# Tuning a minibinder against a CopZ zinc binding domain-containing protein

A proline stands at the start of a short target helix, offering its small nonpolar ring as a surface to pack against. It belongs to a CopZ zinc binding domain-containing protein from unclassified Acidobacteriota, addressed here by an 88-residue helical minibinder.

Target: MSDCCKVESGEAGSPTHCPECGRSGREVERITVKAMLRPQALARLSAPEHRFCATASCPVVYFGRGEVFRRADVLVPVFQKEPSGNRTVCYCFAVTEEDVRREVGASGRATSADRITELVKAGRCACEVRNPQGSCCLGNIALVAKSAAAEATAV

Starting binder: GRLSEEDYEAFAAEIAEMGSAEEMVEAIQEFVERLREALETEELSPESRRLIRYYEVRLEWFVEEVGENPEEFDAESIASIVLRIFQV

Structure prediction before any mutation:
Amino acid sequence: MSDCCKVESGEAGSPTHCPECGRSGREVERITVKAMLRPQALARLSAPEHRFCATASCPVVYFGRGEVFRRADVLVPVFQKEPSGNRTVCYCFAVTEEDVRREVGASGRATSADRITELVKAGRCACEVRNPQGSCCLGNIALVAKSAAAEATAV
Amino acid sequence: GRLSEEDYEAFAAEIAEMGSAEEMVEAIQEFVERLREALETEELSPESRRLIRYYEVRLEWFVEEVGENPEEFDAESIASIVLRIFQV
Repeated sequence: MSDCCKVESGEAGSPTHCPECGRSGREVERITVKAMLRPQALARLSAPEHRFCATASCPVVYFGRGEVFRRADVLVPVFQKEPSGNRTVCYCFAVTEEDVRREVGASGRATSADRITELVKAGRCACEVRNPQGSCCLGNIALVAKSAAAEATAV
Repeated sequence: GRLSEEDYEAFAAEIAEMGSAEEMVEAIQEFVERLREALETEELSPESRRLIRYYEVRLEWFVEEVGENPEEFDAESIASIVLRIFQV
């Protein structure tokens, strides 16, 4: 390993920036990508590593060396790519923005987050293979809950 | 019993020998139930749990895709995709 042998971003190794929008992507596990791709896209999968493009206006969901997968290649709606309103915020337990908003309005907090936390502790979470981001849905819930709380106090 | 690499290979080989998409779908659904049982009853390492959960989720969604688009899948393509799912 030499000091001059940094892997060049994009071309020689796995790209770190979305080829469509140019923004930095976040690493995503291969098992997540394989779980999320429709069969025809799965058949094309060849790169060893991928990143998730979170840019809302960009159609690319996953990108790797020499390949991209777009919204149409993915089995489920992708939270970051869908218009706000009633998006799925937790794929494992089918929680939506509307559910979170209703919970915050009724009790001041997202009570589904408490239930999901318990289910995660019990080993019932499958976020790596049900969430296109490959990560825990509690972050999406927290974002929506914060927005809902701001709405509830805007008189 | 306990699911192992031999079980996945045997299942893929069994699927490849079936003559109809309908038989394959039924077999995949039965295998998904075995995966669910393993997730609930076996003591699994975190890595094994991730892998078995992947197979369970991906095979189930594939069956749904075939059911919604039967004209897009024949026995050969189903067998190929199942093999692809197991190639981690």

Every structure and every effect on binding below is a computational judgment, and none is measured. Each design mutates the working design, meaning the best one so far.

## I81->G + Q87->Y

What do glycine in binder helix 4 and tyrosine in the tail do? Predicted affinity decreases. Originally, I81 rests on target P39 and the Q87 backbone hydrogen-bonds to target K34. The mutant cannot be placed reliably, but glycine removes a packing side chain and may loosen the helix.

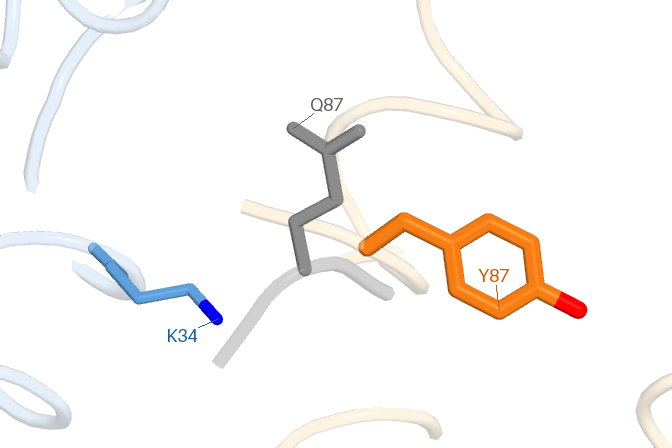
Q87->Y near target K34, with the old side chain gray, the new one orange and target residues blue. Here and below, any dashes link polar atoms that lie close in one sampled model; some don't hold up in repeat predictions, and the text doesn't count them.

## R50->F + R84->D

Can the arginines in helices 3 and 4 become phenylalanine and aspartate? Predicted binding is sharply reduced. R50 had a salt bridge to target E29, and R84 donated hydrogen bonds to the backbone of target L42 and L45. Neither replacement can do the same, though no dependable complex emerges to show which matters.

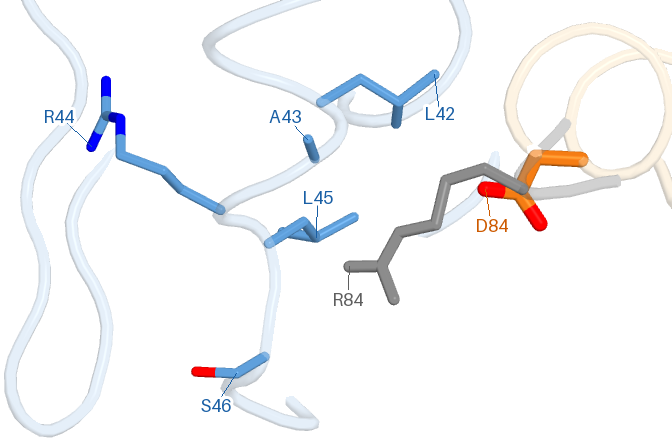
R84->D beside target L42, A43 and L45.

## E65->A + R84->W

What about alanine in helix 3 with tryptophan in helix 4? The modelled interaction gets weaker. Alanine cannot keep E65's salt bridge to target R38, and tryptophan may be too bulky beside target L42 and A43. Both are inferences, since the binder's placement is uncertain.

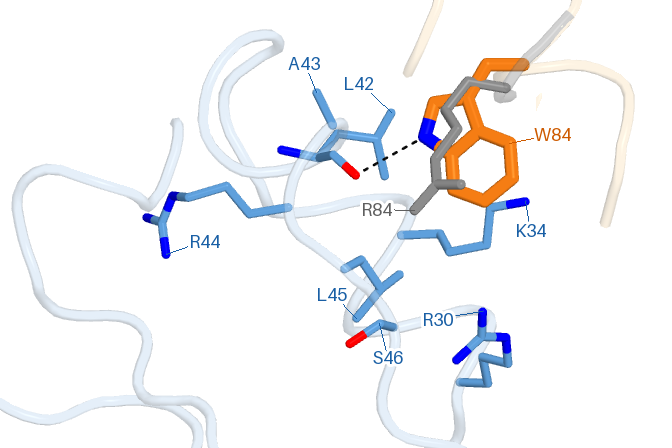
R84->W among target K34, L42, A43 and L45.

## R50->N + E72->R

How does asparagine in helix 3 fare with arginine in the following loop? Predicted affinity decreases steeply. Short, neutral asparagine cannot reproduce R50's charge pairing with target E29, while E72 had no lasting contact to lose. The new geometry is too uncertain to interpret.

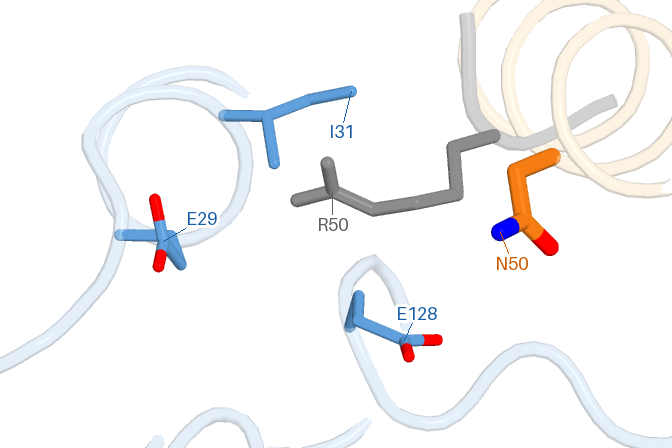
R50->N near target E29, I31 and E128.

## R58->N + R84->L

What if asparagine enters mid-helix 3 and leucine enters helix 4? This design is predicted to bind more weakly. R58 had hydrogen-bonded to the backbone of target K34 and L37, much as R84 did at target L42 and L45. Losing both arginines leaves no trustworthy arrangement, and their shares of the cost are unknown.

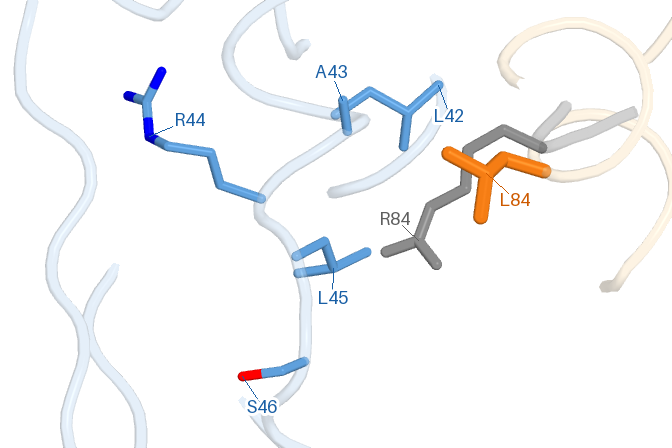
R84->L beside target L42, A43 and L45.

## R50->Y + E72->R

How does tyrosine at 50 do alongside the loop arginine? Predicted binding is reduced. Y50 lies against target I31 and E128 but lacks the bridge to target E29. R72 finds no steady partner, and binder I81 leaves target P39. With E72->R common to both designs, tyrosine costs less than asparagine, perhaps because its ring supplies packing.

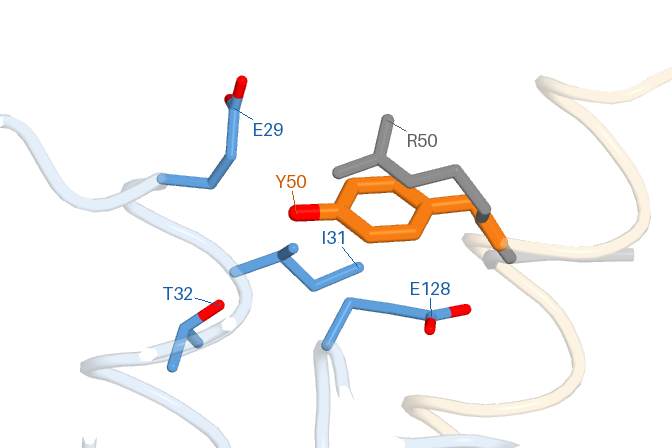
R50->Y near target E29, I31 and E128.

## E56->K

What does reversing a charge in helix 3 do? Predicted affinity increases, and K56 enters the working design. E56 only grazed target R130, and lysine puts a like charge near it, so the local contact does not explain the gain. Binder R53 picks up a salt bridge to target E128, which suggests an indirect effect.

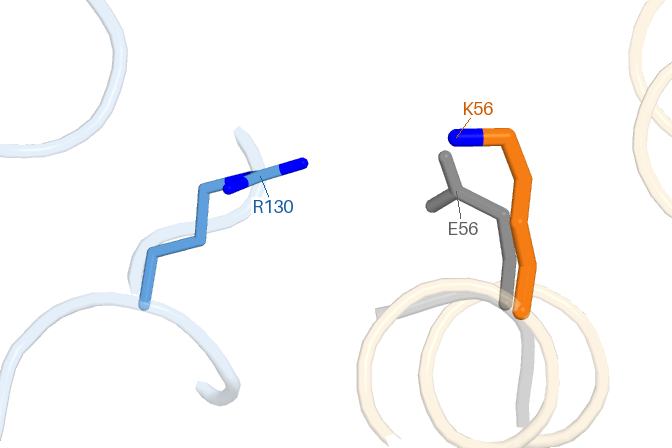
E56->K next to target R130.

## R50->K + Q87->E

What comes of lysine at 50 and glutamate in the tail? The modelled interaction gets stronger, and both mutations are kept. K50 preserves the bridge to target E29 while nestling against target I31 and E128. E87 retains the backbone hydrogen bond to target K34, and its negative charge may suit that lysine. Either mutation could be responsible.

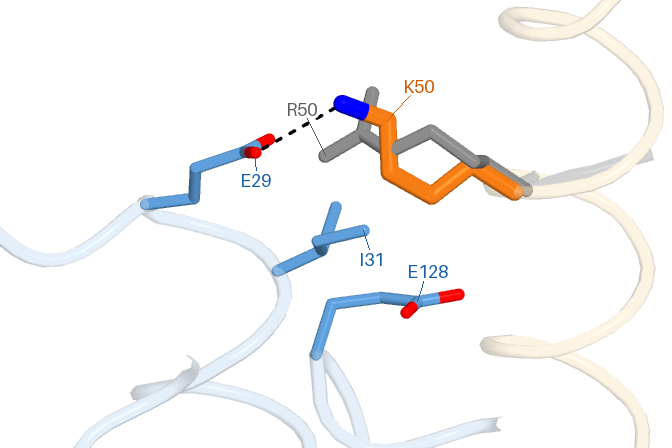
R50->K among target E29, I31 and E128.

## W61->F + R84->L

How does a smaller ring in helix 3 combine with leucine in helix 4? The pair is predicted to bind more tightly and joins the working design. F61 still touches target M36 and L75, though no longer V76. L84 gives up arginine's side-chain hydrogen bonds but keeps its backbone bond to target K34 and its packing on target L42 and A43, nonpolar neighbours that plausibly suit leucine.

Neither mutation is isolated, but R84 is evidently replaceable. That casts suspicion on R58->N in the earlier leucine design.

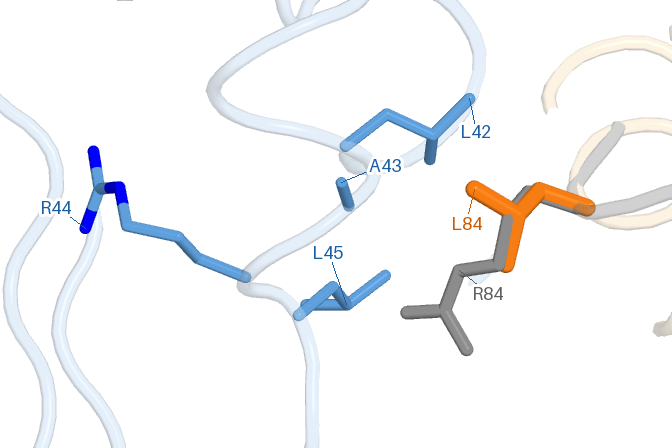
R84->L with target L42, A43, R44 and L45.

## E17->S + I81->Y

What happens with serine in helix 1 and tyrosine in helix 4? Predicted affinity decreases. Position 17 has no stable target contact in either form, and Y81 sits on target P39 as isoleucine did. The contacts offer no clear cause.

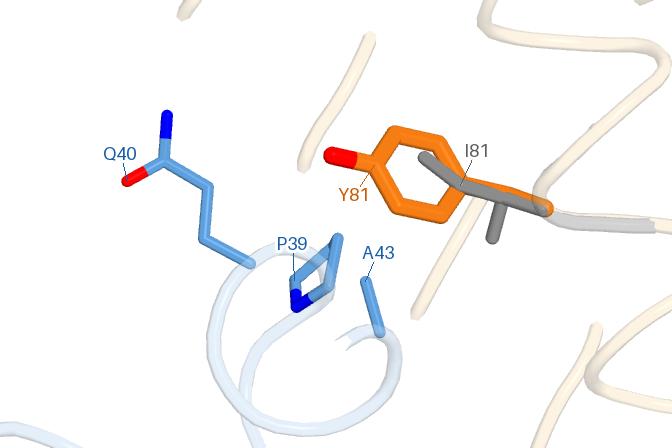
I81->Y near target P39, Q40 and A43.

## Q29->E + I81->Y

And the same tyrosine with glutamate in binder helix 2? Predicted binding is reduced. Binder position 29 stays out of steady contact, while Y81 reaches target L42 as well as P39. Touching more of the target need not mean fitting it better.

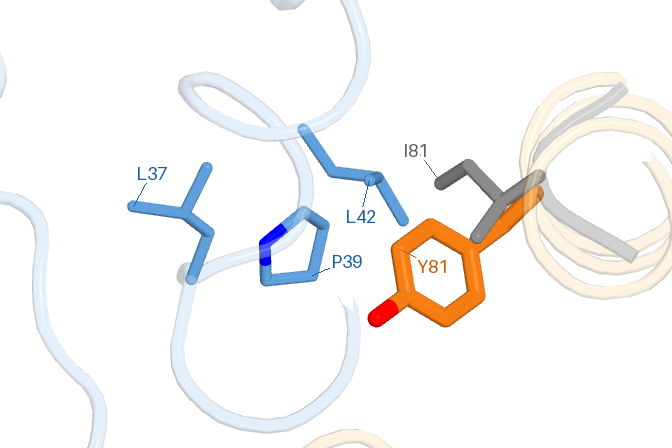
I81->Y beside target L37, P39 and L42.

## K50->R + I81->Y

What if that tyrosine accompanies a return to arginine at 50? The modelled interaction gets weaker. R50 bridges to target E128 as well as E29, and Y81 remains on target P39. Tyrosine is the common factor in these losses, so it probably fits less well than isoleucine, although it is never tested alone.

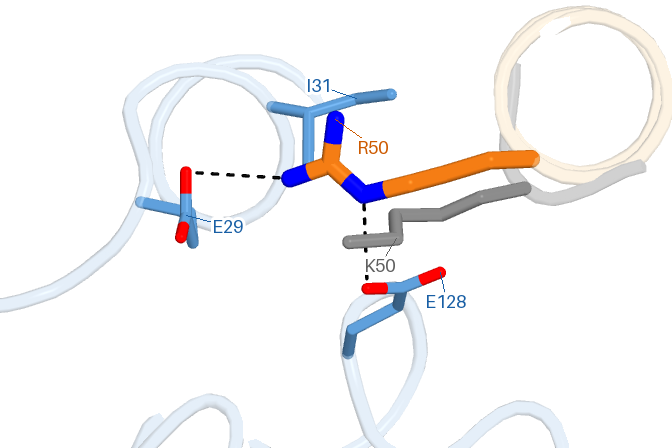
K50->R among target E29, I31 and E128.

## I85->V + E87->Y

How do valine in helix 4 and tyrosine in the tail fare? Predicted affinity decreases greatly. Position 85 only brushes target K34 and L42 either way. The backbone bonds from binder 84 and 87 to target K34 disappear, with binder V88 forming one instead, and binder Y54 leaves target V129. A rearranged tail may explain the loss.

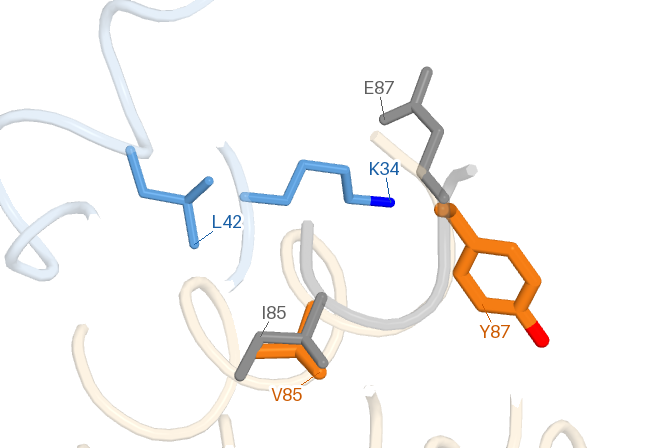
I85->V + E87->Y near target K34 and L42.

## R53->I

Can isoleucine stand in for this helix 3 arginine? Predicted binding is reduced. In the working design, R53 hydrogen-bonds to the backbone of target G123 and C125. Isoleucine keeps the packing on target A126 and V129 but cannot donate those bonds, a likely cause. Binder V57 and E60 also lose target R130, and binder F61 loses target M36.

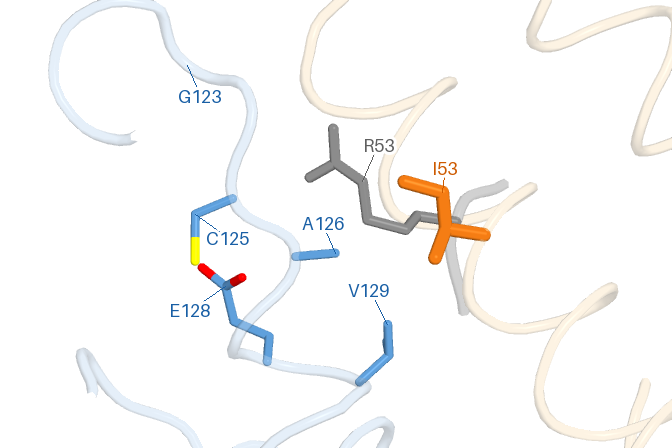
R53->I beside target G123, C125, A126 and V129.

## R53->E

What does glutamate do at the same spot? The design is predicted to bind more weakly. E53 keeps the packing and forms a salt bridge to target R130, while binder E60 loses its own. Both replacements lack the bonds to target G123 and C125, suggesting that this loop prefers a long hydrogen-bond donor.

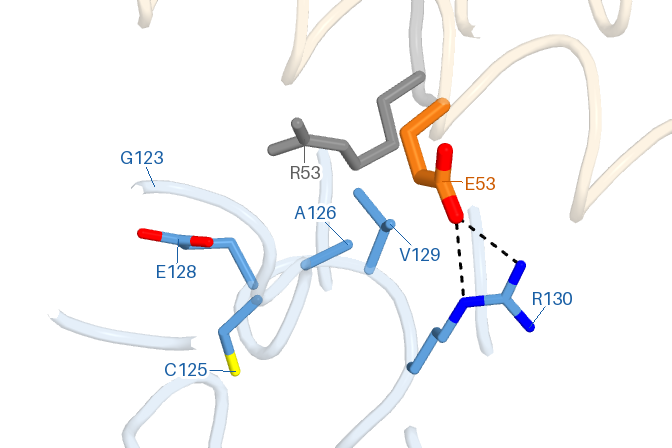
R53->E with target G123, C125, V129 and R130.

## E60->Q

What follows from neutralizing this helix 3 glutamate? Predicted binding is essentially unchanged, and the working design keeps E60. Its salt bridge to target R130 fades to a glancing touch with glutamine. The bridge seems to contribute little, as is common when water competes for charged groups.

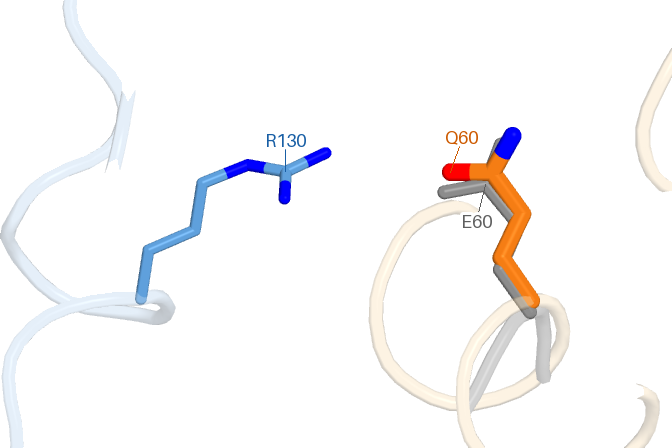
E60->Q next to target R130.

## F62->L + E87->A

What do smaller side chains in helix 3 and the tail bring? The modelled interaction gets weaker. L62 loses phenylalanine's hold on target P39, and binder E65 and F73 come off that proline too. A87 keeps its backbone bond to target K34, but binder L84 does not. Either disturbance could account for the decline.

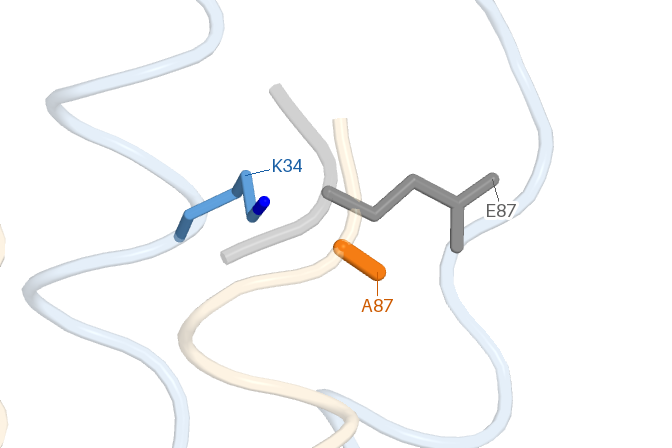
E87->A near target K34.

## F73->L + E87->K

How does leucine in the loop after helix 3 combine with lysine in the tail? Predicted affinity decreases. F73 leaned on target P39, whereas L73 has no steady contact. K87 keeps the backbone bond to target K34 but brings a like charge. Lost packing, repulsion or both may be at work.

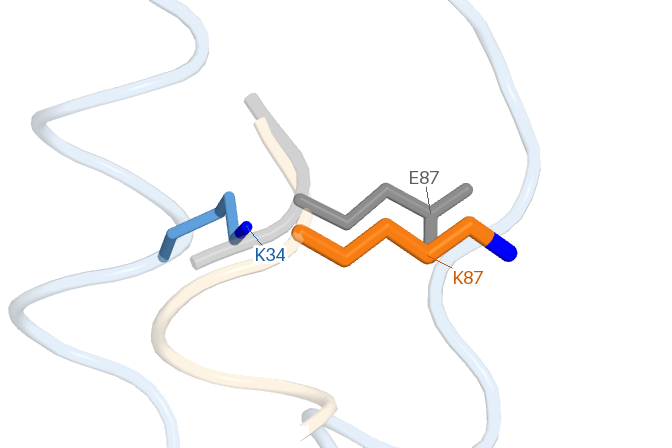
E87->K near target K34.

## The final design

The best design carries R50->K + E56->K + W61->F + R84->L + Q87->E. Its interface is modelled with confidence, and it is predicted to bind far more tightly than the start.

Final binder: GRLSEEDYEAFAAEIAEMGSAEEMVEAIQEFVERLREALETEELSPESRKLIRYYKVRLEFFVEEVGENPEEFDAESIASIVLLIFEV

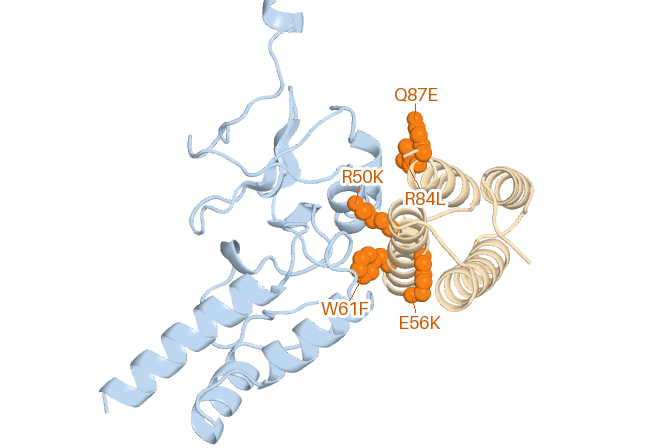
The final complex, with the target pale blue, the binder pale orange and side chains that differ from the start as orange spheres.

## What this target wants

The predictions favor long, positive side chains along binder helix 3: lysine at 50 for target E29, arginine at 53 for the backbone of target G123 and C125, and probably arginine at 58 for that of target K34 and L37. Lysine also beats glutamate at 56, for unclear reasons, while the charge at 60 appears optional.

They also favor well-sized nonpolar packing. Binder Y54 and V57 cover target V129, F61 meets target M36 and L75, and L84 meets target L42 and A43. Binder F62, F73 and I81 gather around target P39, with E65 bridging to target R38. The backbones of L84 and E87 hold target K34.

The predictions disfavor neutral residues at 50, isoleucine or glutamate at 53, leucine at 62 or 73, glycine or tyrosine at 81, aspartate or tryptophan at 84, and tyrosine, alanine or lysine at 87. Of these warnings, only the one at 53 rests on single mutations; the others come from pairs and are less certain.